Engineer: The target is the TFIIB-type zinc ribbon-containing protein from Alkalicoccus daliensis: MMSERLLEAAFSRQESATCPYCGGVLQHRYVEYYCTYCSMQLQTFDTHRNGERIPPPKVRTVLGVHLNKSTPELMKFSTFELLQLLKLAREEQEETHHLLHTITKLQKATGEEILRREEQISNNVYEKITRKVYAIETLLQQRLDFIPRKITEDALFRYEEKLSDTKKRYI

The starting nanobody, numbered sequentially, is: QVQLVESGGGLVQPGRSLRLSCAASGYVFGGFRRAWYRQAPGKQRELVASISRKGNADYADSVKGRFTISRDNGKNTVYLQMNSLKPEDTAVYYCNVGLGDYWGQGTQVTVSS

Every structure and binding outcome here comes from prediction, not measurement.

Binder K54, in CDR2, only grazes target E95. If K54Y were the only difference from the start, would binding remain the same?

Analyst: No, predicted binding falls sharply, and no reliable pose emerges. Lysine may offer a useful positive charge near that glutamate, which a bulky, neutral ring cannot supply.

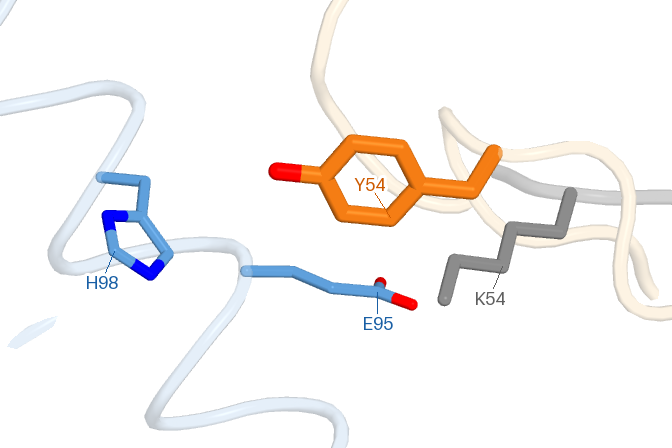
K54Y near target E95 and H98, with the old side chain gray, the new one orange and target residues blue. Dashes in these pictures mark polar contacts in a single prediction; the discussion ignores those that don't recur across predictions.

Engineer: Binder D58, also in CDR2, rests against target L63. Would D58S be considered affinity-maturing?

Analyst: Yes, it matures predicted affinity and becomes the current lead. Serine keeps L63, adds packing against target V65 and hydrogen-bonds to that residue's backbone. Elsewhere, some contacts form and others lapse. A small, neutral side chain probably suits this nonpolar patch better than an acid.

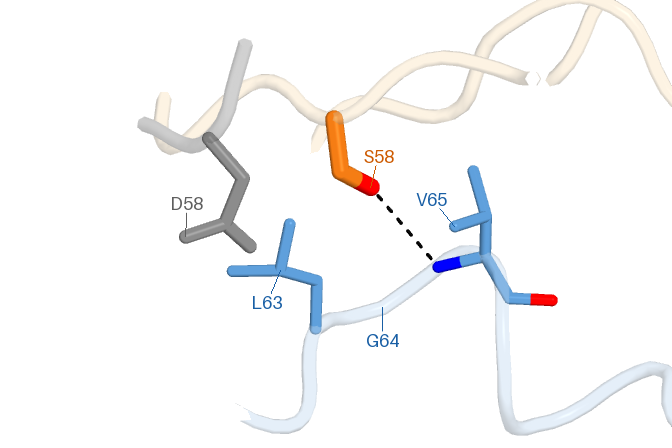
D58S beside target L63, G64 and V65.

Engineer: Binder R33, in CDR1, lies against target E92 and forms a salt bridge with it. Does R33S tend to improve or spoil binding?

Analyst: It is predicted to spoil it badly. Serine hydrogen-bonds to E92, but the salt bridge and packing go, suggesting that arginine's charge and reach both matter.

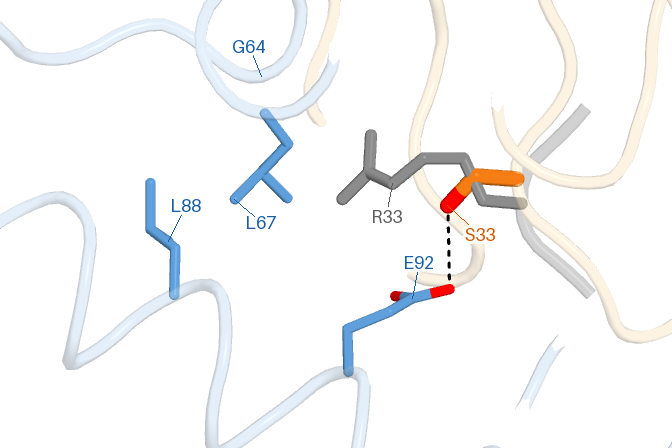
R33S with target G64, L67, L88 and E92.

Engineer: Binder G98, in CDR3, just brushes target V125. With G98S as the only change to the current lead, would binding stay the same?

Analyst: No, it is expected to drop steeply, with no dependable pose. There may be no room for a side chain, or the loop may need glycine's flexibility.

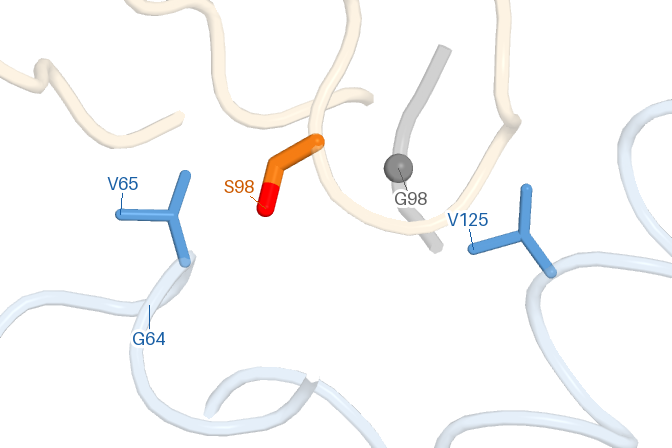
G98S near target G64, V65 and V125.

Engineer: Binder S50, in CDR2, makes slight contact with target V65. Would S50Q mature affinity?

Analyst: No, it severely erodes predicted affinity, and the binder cannot be placed with confidence. Glutamine is plausibly too long for the space beside V65.

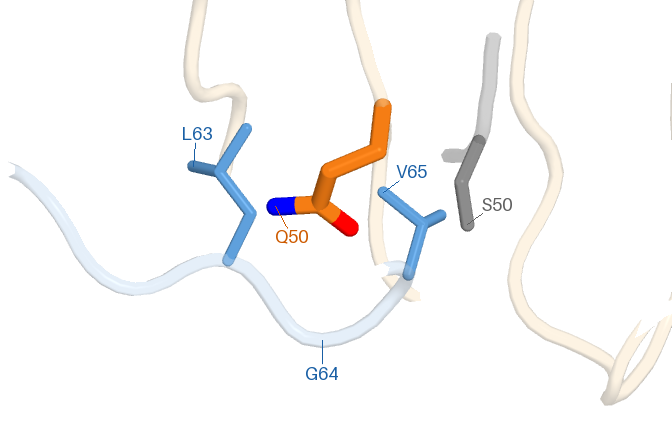
S50Q beside target L63, G64 and V65.

Engineer: Binder S58 contacts target L63 and V65 and hydrogen-bonds to the V65 backbone. Does S58E improve or spoil binding?

Analyst: It tends to spoil modelled binding. Glutamate keeps L63 and bonds to the target G64 backbone, but loses V65. Both acids trail serine here, so their charge or bulk is the likely problem.

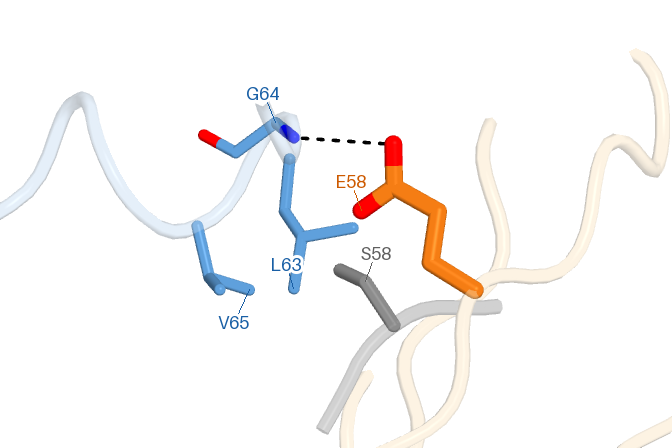
S58E with target L63, G64 and V65.

Engineer: Binder Y27, in CDR1, leans on target L106, and its backbone hydrogen-bonds to target E118. Would binding be unchanged with Y27N alone?

Analyst: No, it is predicted to decrease. The backbone bond survives, but the L106 contact goes. Asparagine is probably too small and polar to replace the ring's packing.

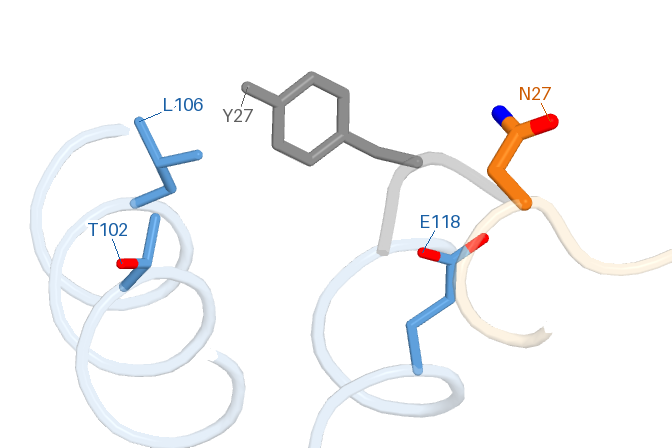
Y27N near target T102, L106 and E118.

Engineer: Binder G100, in CDR3, skims target N124, V125 and K128. Is G100D an affinity-maturing mutation?

Analyst: No, computed affinity erodes greatly, and no trustworthy pose remains. Despite the nearby lysine, aspartate may crowd the target helix or strain the binder's loop.

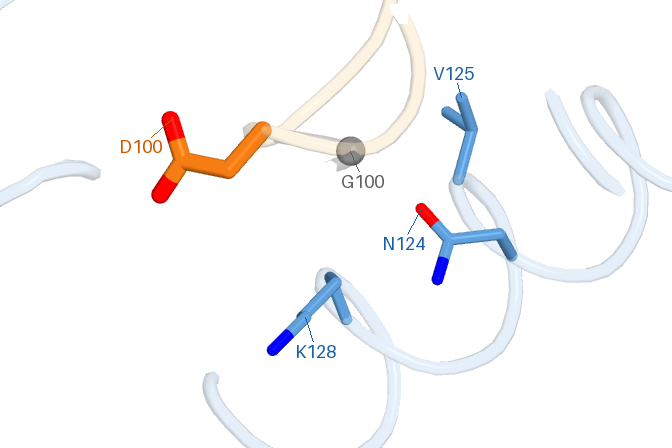
G100D laid onto the earlier design's pose, with target N124, V125 and K128.

Engineer: Binder G31, in CDR1, scarcely reaches target L99. Does G31I tend to help or harm binding?

Analyst: It is expected to harm it. Isoleucine does pack against target L99, but binder Y27 loses target L106, and binder D101 loses contacts with target N124. The added bulk may shift the binder at the expense of existing interactions.

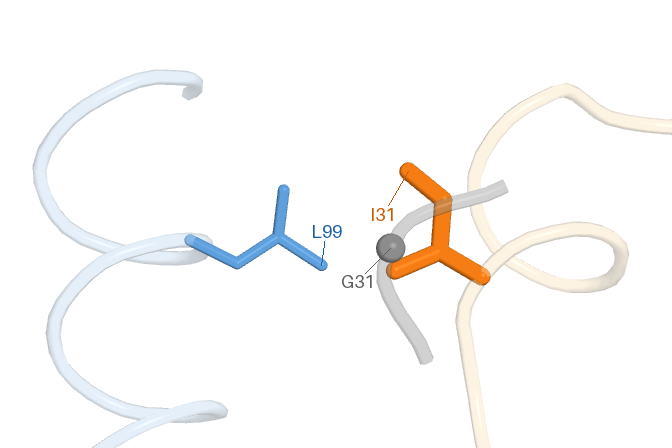
G31I beside target L99.

Engineer: Binder D101, in CDR3, packs against and hydrogen-bonds to target N124, and forms a salt bridge with target K128. If D101Y were the only difference, would binding hold steady?

Analyst: No, predicted binding decreases greatly, leaving no convincing pose. Tyrosine cannot make the salt bridge, and its ring may fit poorly against this polar part of the helix.

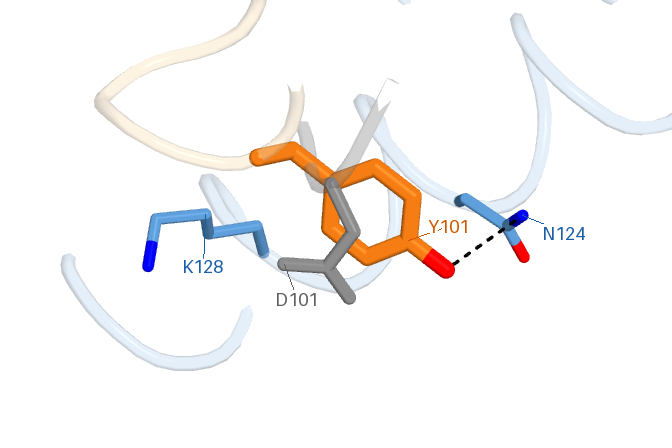
D101Y with target N124 and K128.

Engineer: Binder V28, in CDR1, nestles against target I103 and E118. Would V28N count as affinity-maturing?

Analyst: No, modelled affinity erodes heavily, and the binder's placement is uncertain. Asparagine is close to valine in size, so the likely cost is burying a polar amide against isoleucine.

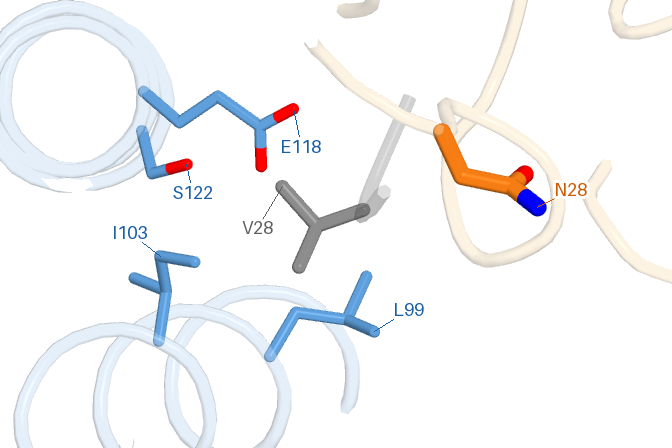
V28N laid onto the earlier design's pose, with target L99, I103, E118 and S122.

Engineer: Binder Y27 still has its contact with target L106 and its backbone bond to target E118. Does Y27W improve or spoil binding?

Analyst: It seems to do neither in the predictions, so the current lead keeps tyrosine. Tryptophan lies against target I103, L115 and E118 and hydrogen-bonds to E118. Taken with Y27N, this suggests that aromatic packing matters, though either ring serves.

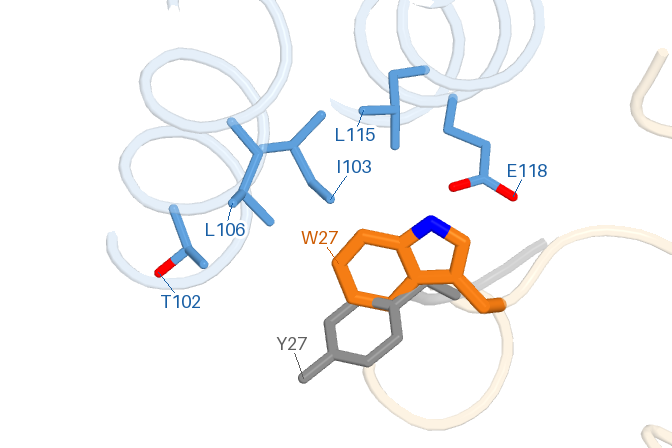
Y27W among target T102, I103, L106, L115 and E118.

Engineer: Binder Y59, in CDR2, has only glancing contact with target V65. Would binding remain the same with Y59S alone?

Analyst: No, it is predicted to increase, making D58S/Y59S the current lead. Serine also hardly meets V65, but binder S50 now packs there and binder S58 gains a hydrogen bond to the target G64 backbone, while binder Y27 loses target L106. The benefit looks indirect: removing the ring may let neighbouring residues settle closer.

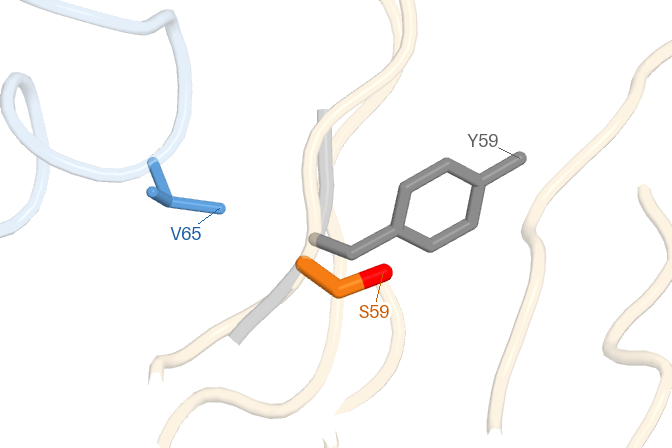
Y59S near target V65.

Engineer: Binder F32, in CDR1, sits against target T96, L99, S122 and V125. Would F32I mature affinity?

Analyst: Yes, computed affinity matures, and the mutation joins the current lead. Isoleucine retains only V125, but binder Y27 and V28 now reach target L99, and V28 also meets target I121. A smaller hydrophobic residue may let the rest of CDR1 sit more snugly on the helices.

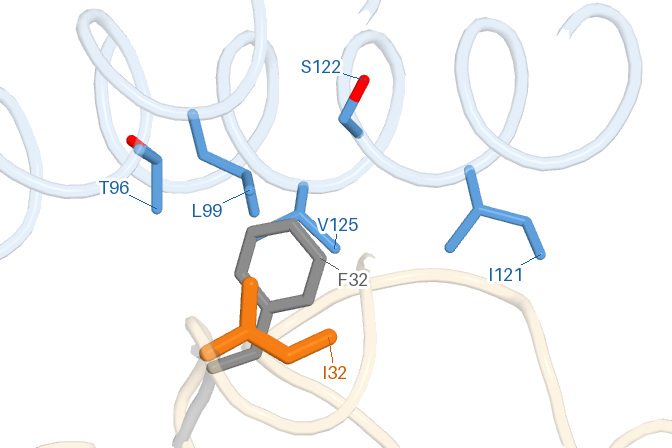
F32I among target T96, L99, I121, S122 and V125.

Engineer: The binder's own L99, in CDR3, tucks against target L67, I129 and K132. Does L99K tend to improve or spoil binding?

Analyst: It spoils predicted binding severely. The binder adopts a different pose, with the lysine just grazing target V59 and R60. The original site, largely hydrophobic and bordered by a lysine, probably disfavors another positive charge.

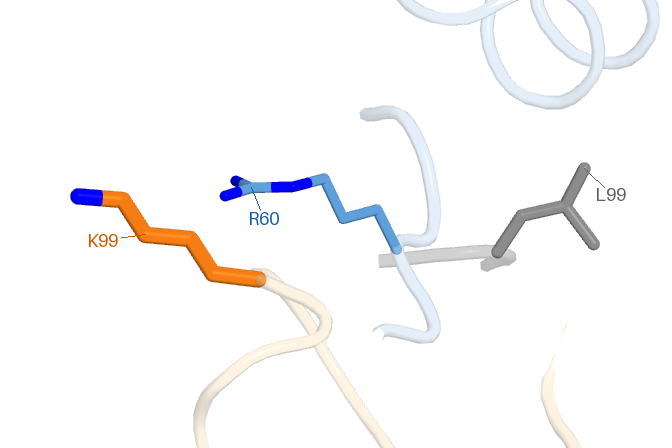
L99K near target R60, with the old binder laid onto the new pose.

Engineer: Which design is best overall?

Analyst: F32I/D58S/Y59S has a confidently modelled interface and is predicted to bind far better than the start: QVQLVESGGGLVQPGRSLRLSCAASGYVFGGIRRAWYRQAPGKQRELVASISRKGNASSADSVKGRFTISRDNGKNTVYLQMNSLKPEDTAVYYCNVGLGDYWGQGTQVTVSS

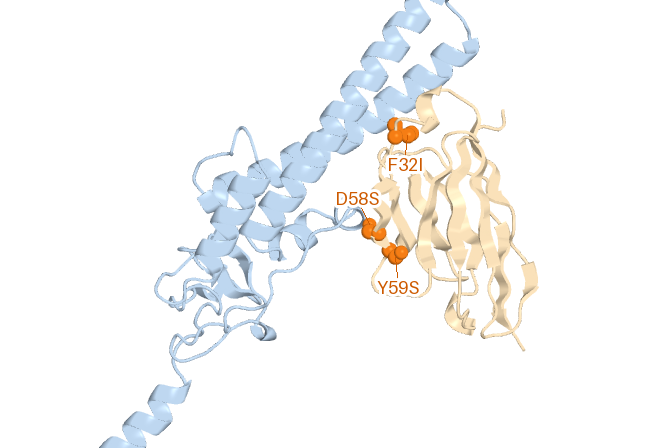
The whole final complex, with the target pale blue, the binder pale orange and the F32I/D58S/Y59S side chains as orange spheres.

Engineer: What does this target want from a binder?

Analyst: The predictions favor hydrophobic packing on its helices: an aromatic residue at binder position 27, valine at 28 against target I103 and I121, isoleucine over phenylalanine at 32, and leucine at 99 against target L67 and I129. They also favor two charge pairs, binder R33 with target E92 and binder D101 with target K128, and keeping binder K54 near target E95.

Beside target L63 to V65, small polar residues fare best, with serine at binder positions 50, 58 and 59. The predictions argue against acids at binder position 58, polar or charged replacements at 28 and 99, and added bulk at glycines 31, 98 and 100. A residue that makes little contact does not necessarily have room to grow.